User: How does a small helical protein grip a site where greasy side chains lie among charged ones, so that covering the first risks stranding the second away from water? The target is a GntR C-terminal domain-containing protein from Bacillaceae, and the binder is a 93-residue minibinder.

Target sequence: MLEMFKSIREKLKFYGKEVLKKKIDRLKQTYDEHVLIVEALEKGNTEEVVRNIEEHLQYGRKTLLDP

Starting binder: SLSSKEKKIIKEAREILKEAIEASSSSSSSSSSGSSSEDEKLRSLVALTIAEMLEIFEQFEIYEEFDEDSPEMRESIVQLLQRLIRIYKRLSQ

Predicted complex (target, then binder):
């Protein structure tokens, strides 16, 4: 019985770690997308800023809908 | 925990966002502004980006104990916020 609880506990730790890693990886990718937005803002290119924002939003939707 | 420098940058970014929100909610019938329409659009986009970067910064703080890259990411976000603050001030001159 103790071995079964240990096995369940280890599986829960593994699944939580995988979910956490995916969340952190998505945040890092979101950061990268915002670097592009900042660079466009530094150029003063409004059209590039809007395009980069639209791509960021599109990517976020795709990640949520199709993991 | 945040450094004193990071707290000041975060505070300034939040103040800029607050100012931008208040300006957009008030009537723009006061036409004494010397700003161009393009500059006003860019200022609004900077404020939007500041809001997004602050949210990302706070999310990395949540994960700081679980990811060894999160402190570096938080520092990088502070650097981006400094760049955004600089752009905002330039557009407001």
């Amino acid at each position: 019985m103790l071995e079964m609880f240990k096995s369940i506990r280890e599986k829960l730790k593994f699944y939580g770690k995988e979910v956490l890693k995916k969340k952190i990886d998505r945040l890092k990718q979101t950061y990268d997308e915002h670097v592009l937005i900042v660079e466009a803002l530094e150029k003063g290119n409004t059209e590039e800023v809007v395009r980069n924002i639209e791509e960021h939003l599109q990517y976020g939707r795709k990640t949520l809908l199709d993991p | 925990s945040l450094s004193s420098k990071e707290k000041k940058i975060i505070k300034e970014a939040r103040e800029i966002l607050k100012e931008a929100i208040e300006a957009s909610s008030s009537s723009s019938s006061s036409s004494s502004s010397g700003s161009s329409s393009e500059d006003e659009k860019l200022r609004s986009l900077v404020a939007l980006t500041i809001a997004e970067m602050l949210e990302i910064f706070e999310q990395f703080e949540i994960y700081e104990e679980f990811d060894e890259d999160s402190p570096e990411m938080r520092e990088s976000i502070v650097q981006l916020l400094q760049r955004l603050i600089r752009i905002y001030k330039r557009l407001s001159q």

Model: It needs close nonpolar packing, with partners or solvent for the charges. Here the binder's second and third helices lie against a largely helical target surface. All structures and binding effects discussed here are computed predictions, not experimental findings.

User: In the first trial, do binder mutations phenylalanine 60 to glutamine and methionine 73 to lysine make a stronger or weaker candidate?

Model: Weaker, the predictions suggest. Phe60 rests against target Leu27 and Lys28, while glutamine makes no lasting contact. Lys73 keeps target Tyr31 and pairs with Asp32, but leaves Lys28, which also loses its salt bridge to binder Asp67. The new charge pair apparently cannot replace the lost packing.

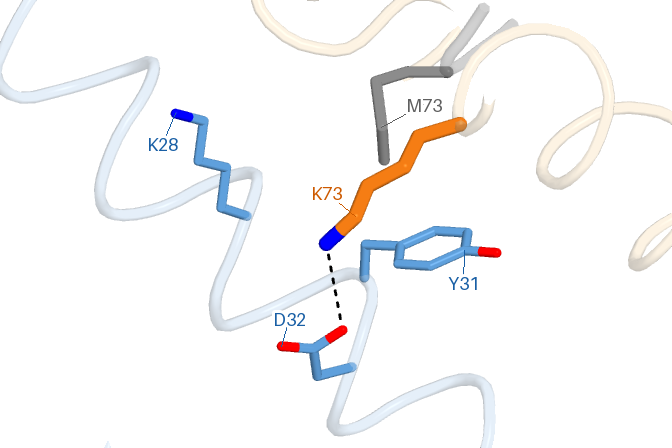
Methionine 73 to lysine beside target Lys28, Tyr31 and Asp32, with the old side chain gray, the new orange and target residues blue. The close-ups each come from a single predicted structure, whose polar contacts are dashed; the text goes by what most predictions agree on, which may be fewer bonds.

User: What happens with threonine 49 to valine, tyrosine 63 to valine and serine 76 to leucine?

Model: Predicted binding is roughly unchanged. Val49 only grazes the target, where threonine packs against Ile37 and Leu41. Val63 keeps target Leu20 and Ile24 but loses Leu27, and Leu76 stays on Tyr31. New contacts elsewhere may offset the losses.

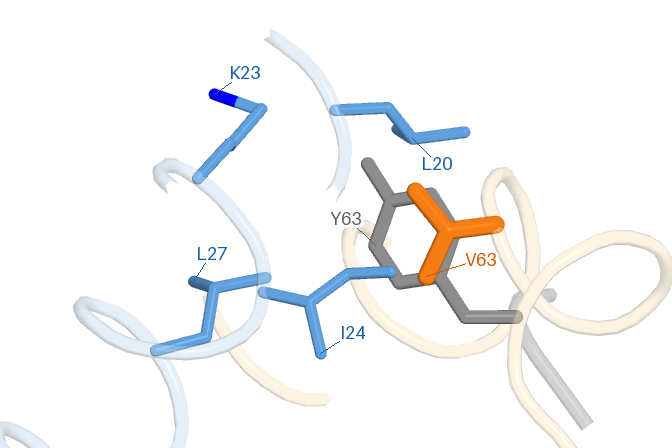
Tyrosine 63 to valine, with target Leu20, Lys23, Ile24 and Leu27.

User: Do serine 4 to glycine, serine 28 to alanine and valine 46 to isoleucine strengthen binding?

Model: No, modelled binding stays about the same. Neither serine site engages the target, and isoleucine meets target Leu41 just as valine does, its extra carbon finding no new partner.

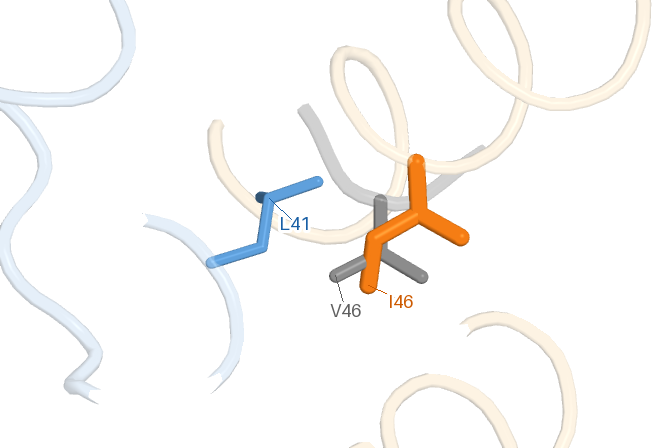
Valine 46 to isoleucine, with target Leu41.

User: Are threonine 49 to lysine, phenylalanine 66 to leucine and arginine 90 to asparagine predicted to improve on the current lead?

Model: No, they are a large step backward. Lys49 hydrogen-bonds to target His34 but leaves Leu41, while binder Glu52 and Ile56 lose their packing on His34. A long, charged side chain may disrupt this snug patch. Leu66 keeps target Leu20 and adds Lys17, and Asn90 loses a faint touch on Glu42; either could contribute.

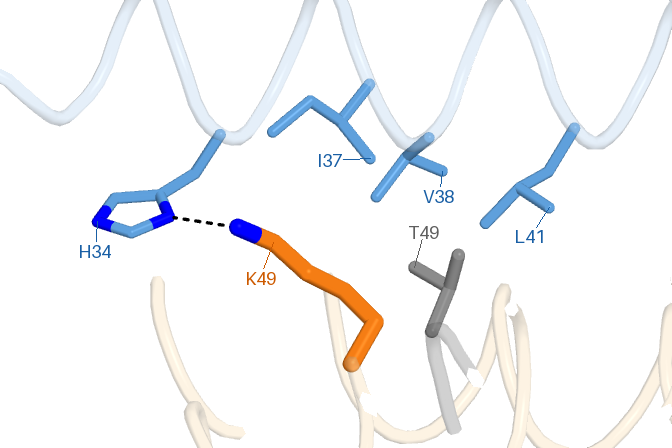
Threonine 49 to lysine, with target His34, Ile37, Val38 and Leu41.

User: Briefly: glutamine 59 to arginine, phenylalanine 66 to tryptophan and leucine 84 to methionine?

Model: They impair predicted binding, and the binder shifts. Arg59 leaves target Leu27 to brush Leu12, Lys13 and Gly16, Trp66 moves from Leu20 to Leu27, and Met84 keeps Val38. The bulkier residues may force the shift, which takes binder Ile56 off target Thr30 and His34.

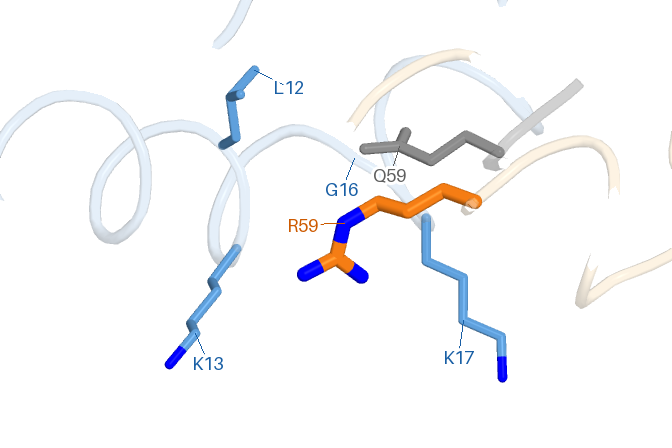
Glutamine 59 to arginine, with the old binder laid onto the new pose near target Leu12, Lys13, Gly16 and Lys17.

User: Would leucine 80 to valine and arginine 83 to asparagine give a stronger or weaker candidate?

Model: Much weaker, by prediction, with no reliable placement on the target. In the lead, Leu80 spans target Tyr31 and Val38, while Arg83 lies on Val38 and forms a salt bridge with Glu42. Shortening both and removing the charge plausibly unseats the third helix.

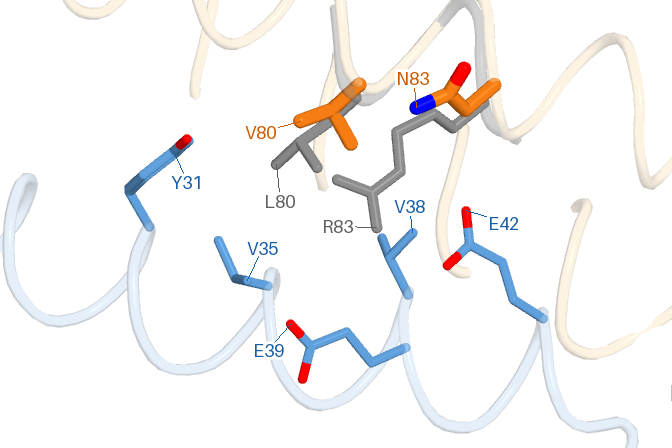
Leucine 80 to valine and arginine 83 to asparagine, laid onto the earlier pose beside target Tyr31, Val35, Val38, Glu39 and Glu42.

User: What happens if we go with leucine 17 to lysine and leucine 84 to alanine?

Model: Very little changes in the prediction. Binder position 17 is off the interface. Alanine keeps only a trace of leucine's contact with target Val38, suggesting that bulk at 84 is dispensable.

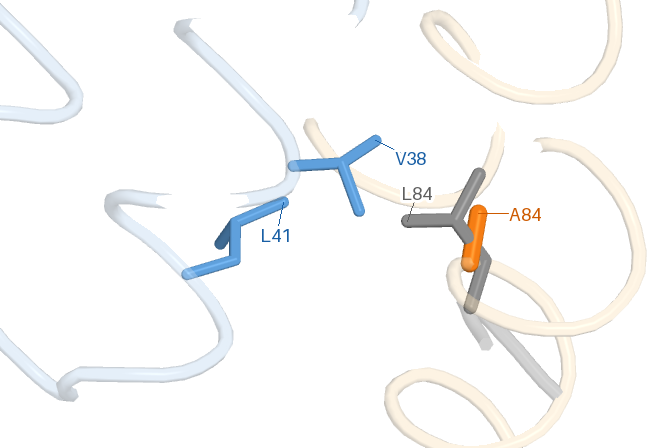
Leucine 84 to alanine, with target Val38 and Leu41.

User: Do serine 33 to glycine and isoleucine 87 to valine strengthen binding?

Model: Yes, predicted binding strengthens, and this becomes the current lead. Position 33 sits in a binder loop with no steady target contact. Val87 keeps target Glu42 but drops Leu41, and binder Arg90 gains a hydrogen bond to the Glu42 backbone. The smaller residue may let the helix settle closer, though neither mutation is tested alone.

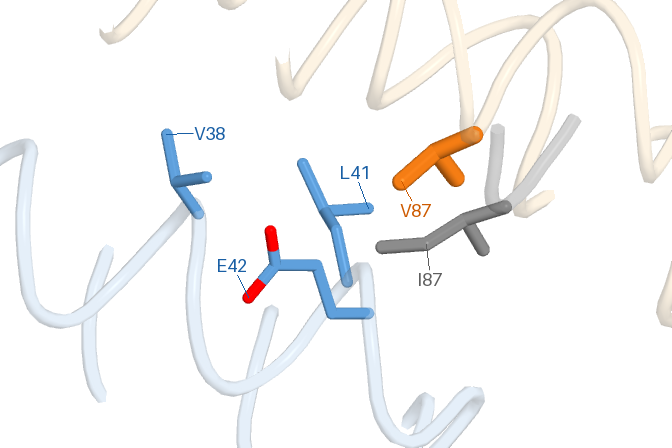
Isoleucine 87 to valine, with target Val38, Leu41 and Glu42.

User: Are glutamate 65 to tyrosine and phenylalanine 66 to asparagine a predicted improvement?

Model: No, a step backward. Like glutamate, Tyr65 finds no steady partner. Phe66 covers target Leu12 and Leu20 in this lead, whereas asparagine reaches only Leu20. A small polar amide is probably poor cover for leucines.

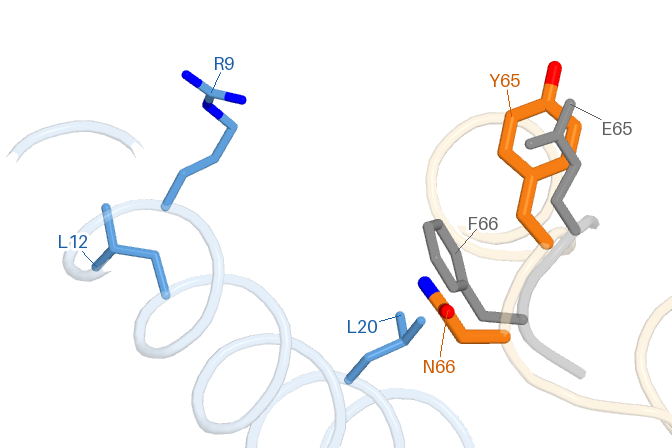
Phenylalanine 66 to asparagine and glutamate 65 to tyrosine, with target Arg9, Leu12 and Leu20.

User: Briefly: aspartate 67 to tryptophan, isoleucine 77 to valine and arginine 83 to tyrosine?

Model: They badly impair modelled binding, leaving no trustworthy pose. The mutations remove the charges that pair with target Lys28 and Glu42, and trim a residue resting on Tyr31. Binder Arg83 is a suspect again, without being isolated.

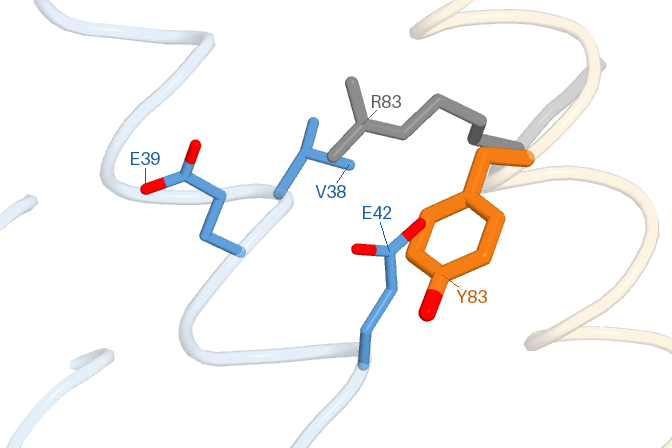
Arginine 83 to tyrosine, laid onto the earlier pose beside target Val38, Glu39 and Glu42.

User: Is a variant with leucine 42 to isoleucine and methionine 53 to glutamate stronger or weaker?

Model: Weaker, the model suggests. Leu42 lies against target Gly44 and Thr46, while isoleucine only skims Leu41 and Thr46. Glu53 trades methionine's packing on target His34 for a hydrogen bond, and binder Thr49 loses target Ile37 and Leu41. That bond may not repay the cost of taking a carboxylate out of water.

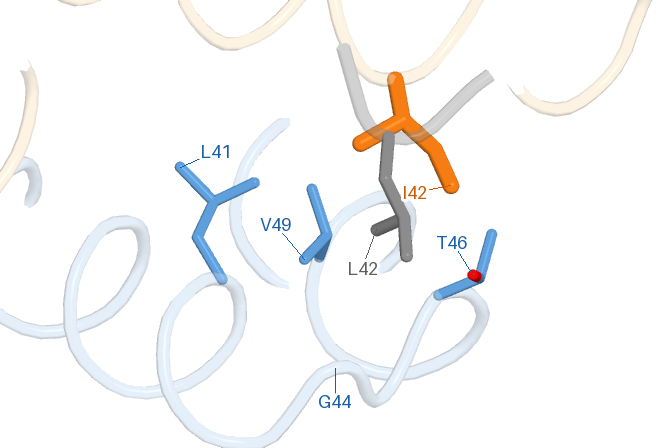
Leucine 42 to isoleucine, with target Leu41, Gly44, Thr46 and Val49.

User: What happens with leucine 42 to arginine and aspartate 69 to glutamate?

Model: Predicted binding gets weaker. Arg42 replaces packing with hydrogen bonds to target Thr46 and the Gly44 backbone. Glu69 keeps its charge but abandons the salt bridge with target Lys28 for contact with Leu20 and Ile24, which are poor partners for an acid.

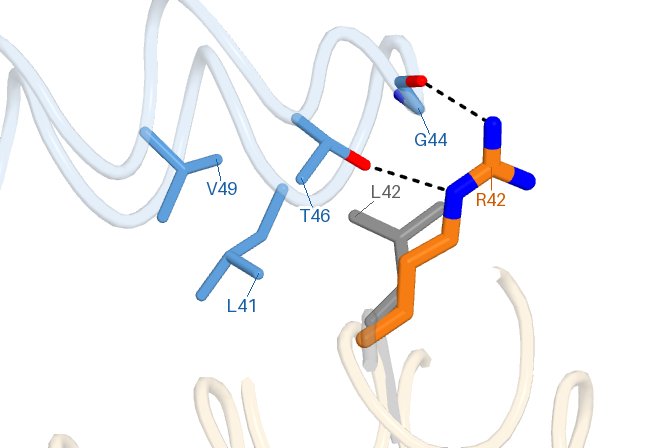
Leucine 42 to arginine, with target Leu41, Gly44, Thr46 and Val49.

User: Do methionine 53 to glutamate and arginine 83 to glutamate strengthen binding?

Model: No, predicted binding is far weaker, and the pose is unresolved. Methionine's packing on target His34 is given up, and an acid replaces the partner of target Glu42, inviting repulsion. Glu53 still allows a pose in the earlier trial, which points toward position 83.

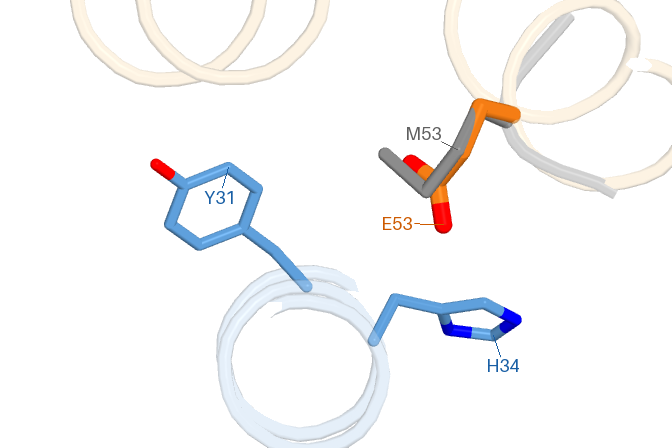
Methionine 53 to glutamate, laid onto the earlier pose beside target Tyr31 and His34.

User: Are methionine 53 to phenylalanine, phenylalanine 66 to tryptophan and arginine 90 to aspartate predicted to beat the current lead?

Model: No, they fall far behind, and the binder moves. Phe53 keeps target His34, Trp66 swaps Leu12 and Leu20 for Ile24, and Asp90 loses the bond to the Glu42 backbone. Both Trp66 variants shift, hinting that its double ring is too large here.

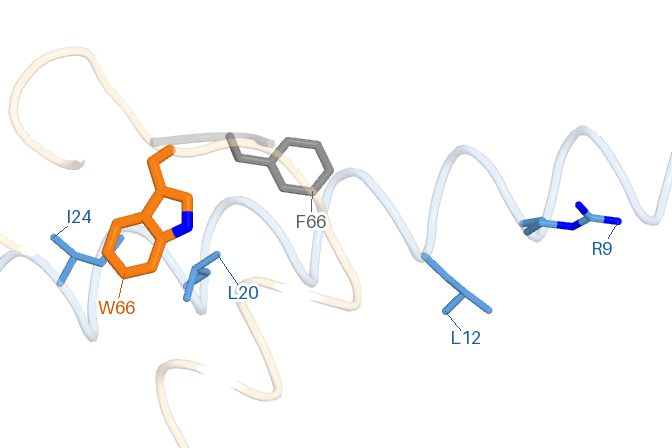
Phenylalanine 66 to tryptophan, with target Arg9, Leu12, Leu20 and Ile24.

User: Briefly: tyrosine 63 to phenylalanine, phenylalanine 66 to isoleucine and valine 87 to proline?

Model: They impair predicted binding. Phe63 keeps tyrosine's contacts and adds target Lys23, but Ile66 loses Leu12 and merely brushes Leu20 and Ile24. Pro87 moves from target Glu42 to Leu41 and, lacking a backbone NH, may distort the third helix.

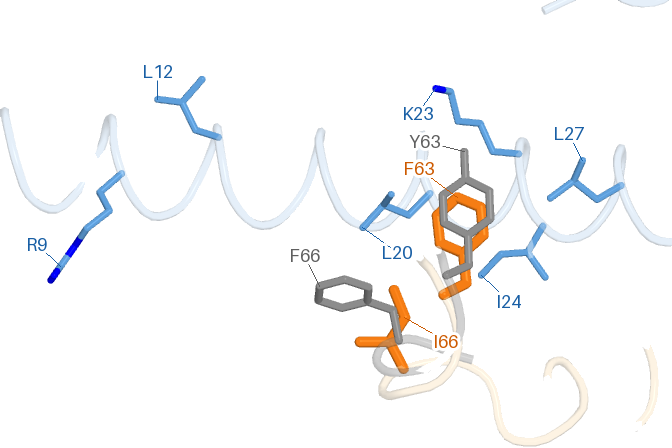
Tyrosine 63 to phenylalanine and phenylalanine 66 to isoleucine, with target Arg9, Leu12, Leu20, Lys23, Ile24 and Leu27.

User: Would lysine 11 to arginine, leucine 48 to phenylalanine and isoleucine 56 to leucine make a stronger or weaker candidate?

Model: Stronger, by prediction, so it becomes the current lead. Position 11 stays off the interface. Phe48 packs against target Ile53, which leucine hardly reaches. Leu56 keeps target Thr30 and exchanges His34 for Leu27 and Tyr31, while binder Glu52 gains a hydrogen bond to target His56. Better nonpolar fit is a likely reason, though the credit cannot be divided.

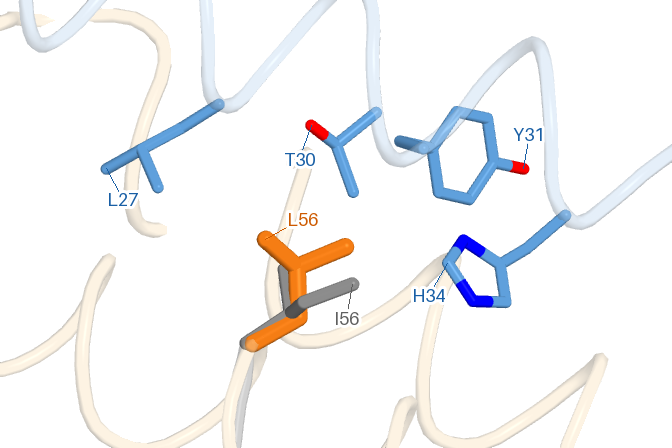
Isoleucine 56 to leucine, with target Leu27, Thr30, Tyr31 and His34.

User: What happens with phenylalanine 48 to tryptophan, aspartate 67 to leucine and serine 76 to phenylalanine?

Model: Modelled binding hardly changes. Trp48 stays on target Ile53 and Phe76 on Tyr31. Leu67 keeps target Ile24 but gives up the salt bridge to Lys28, so that bridge seems expendable, at least alongside these larger rings.

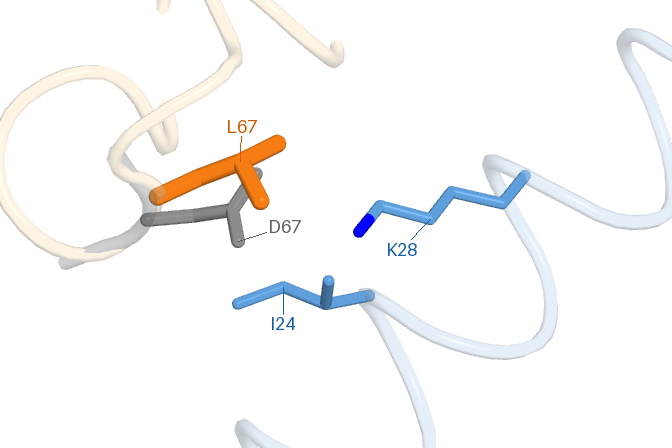
Aspartate 67 to leucine, with target Ile24 and Lys28.

User: Do leucine 42 to serine, leucine 56 to lysine and phenylalanine 66 to histidine strengthen binding?

Model: No, predicted binding weakens. Ser42 loses target Gly44 and only grazes Leu41 and Thr46. Lys56 trades target Tyr31 for His34 and brings a charge beside Leu27, while His66 keeps Leu20. All three replace greasy side chains with polar ones, which probably suit these surfaces less.

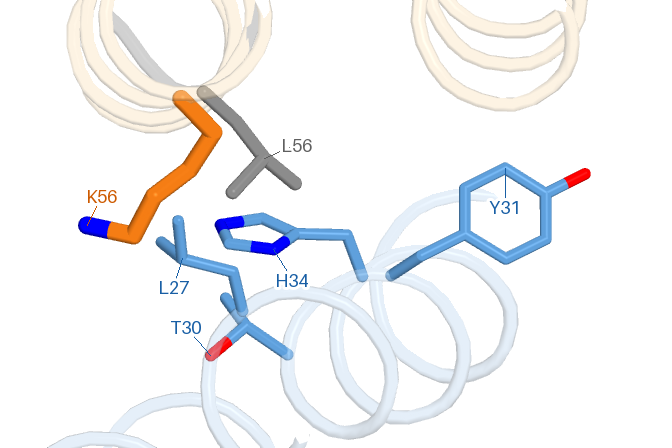
Leucine 56 to lysine, with target Leu27, Thr30, Tyr31 and His34.

User: Are glutamate 38 to lysine, tyrosine 63 to histidine and phenylalanine 66 to tyrosine a predicted improvement?

Model: No, they are roughly equal to the current lead. Lys38 loses a hydrogen bond to target Thr46. His63 keeps target Leu20 and Ile24, drops Leu27 and hydrogen-bonds to Lys23. Tyr66 covers target Leu20 much as phenylalanine does, presumably because it retains the same ring.

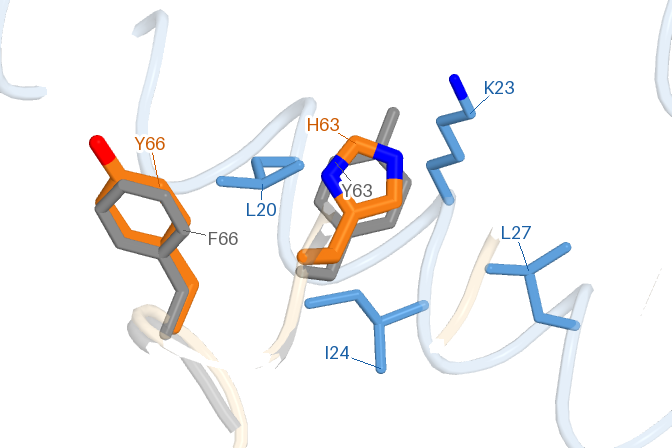
Tyrosine 63 to histidine and phenylalanine 66 to tyrosine, with target Leu20, Lys23, Ile24 and Leu27.

User: Which design comes out best, and what does this target want?

Model: The current lead ranks above the start and has a confidently predicted interface. It carries lysine 11 to arginine, serine 33 to glycine, leucine 48 to phenylalanine, isoleucine 56 to leucine and isoleucine 87 to valine.

Final binder: SLSSKEKKIIREAREILKEAIEASSSSSSSSSGGSSSEDEKLRSLVAFTIAEMLELFEQFEIYEEFDEDSPEMRESIVQLLQRLIRVYKRLSQ

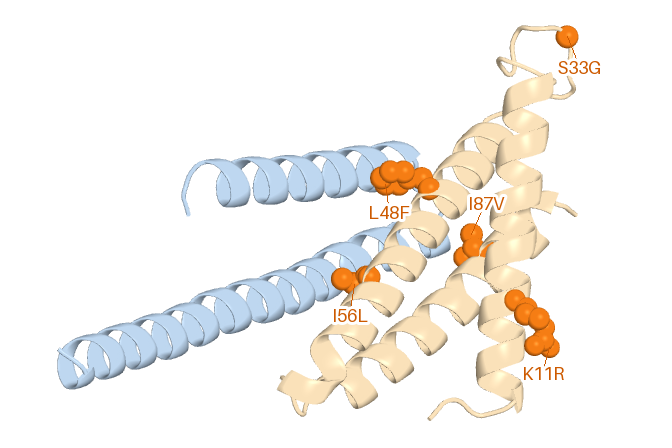
The final complex, with the target pale blue, the binder pale orange and side chains that differ from the start as orange spheres.

Since the mutations come in groups, each preference is an inference. Along the binder's second helix, the predictions favor nonpolar packing: Leu42 on target Gly44 and Thr46, an aromatic at 48 on Ile53, Met53 on His34, Leu56 and Phe60 around Leu27, and phenylalanine or tyrosine at 66 on Leu20. Position 49 suits a compact threonine or valine.

On the third helix, they favor Met73, Ile77 and Leu80 around target Tyr31, with valine at 87. Binder Asp69 pairs with target Lys28, and Arg83 and Arg90 hold target Glu42 by its side chain and backbone. Every variant replacing Arg83 loses a reliable pose. Binder positions 63, 76 and 84 are more forgiving.

The predictions disfavor tryptophan at 66, proline at 87, charges at 49, 53 or 56, and giving up close packing merely to gain a hydrogen bond or salt bridge.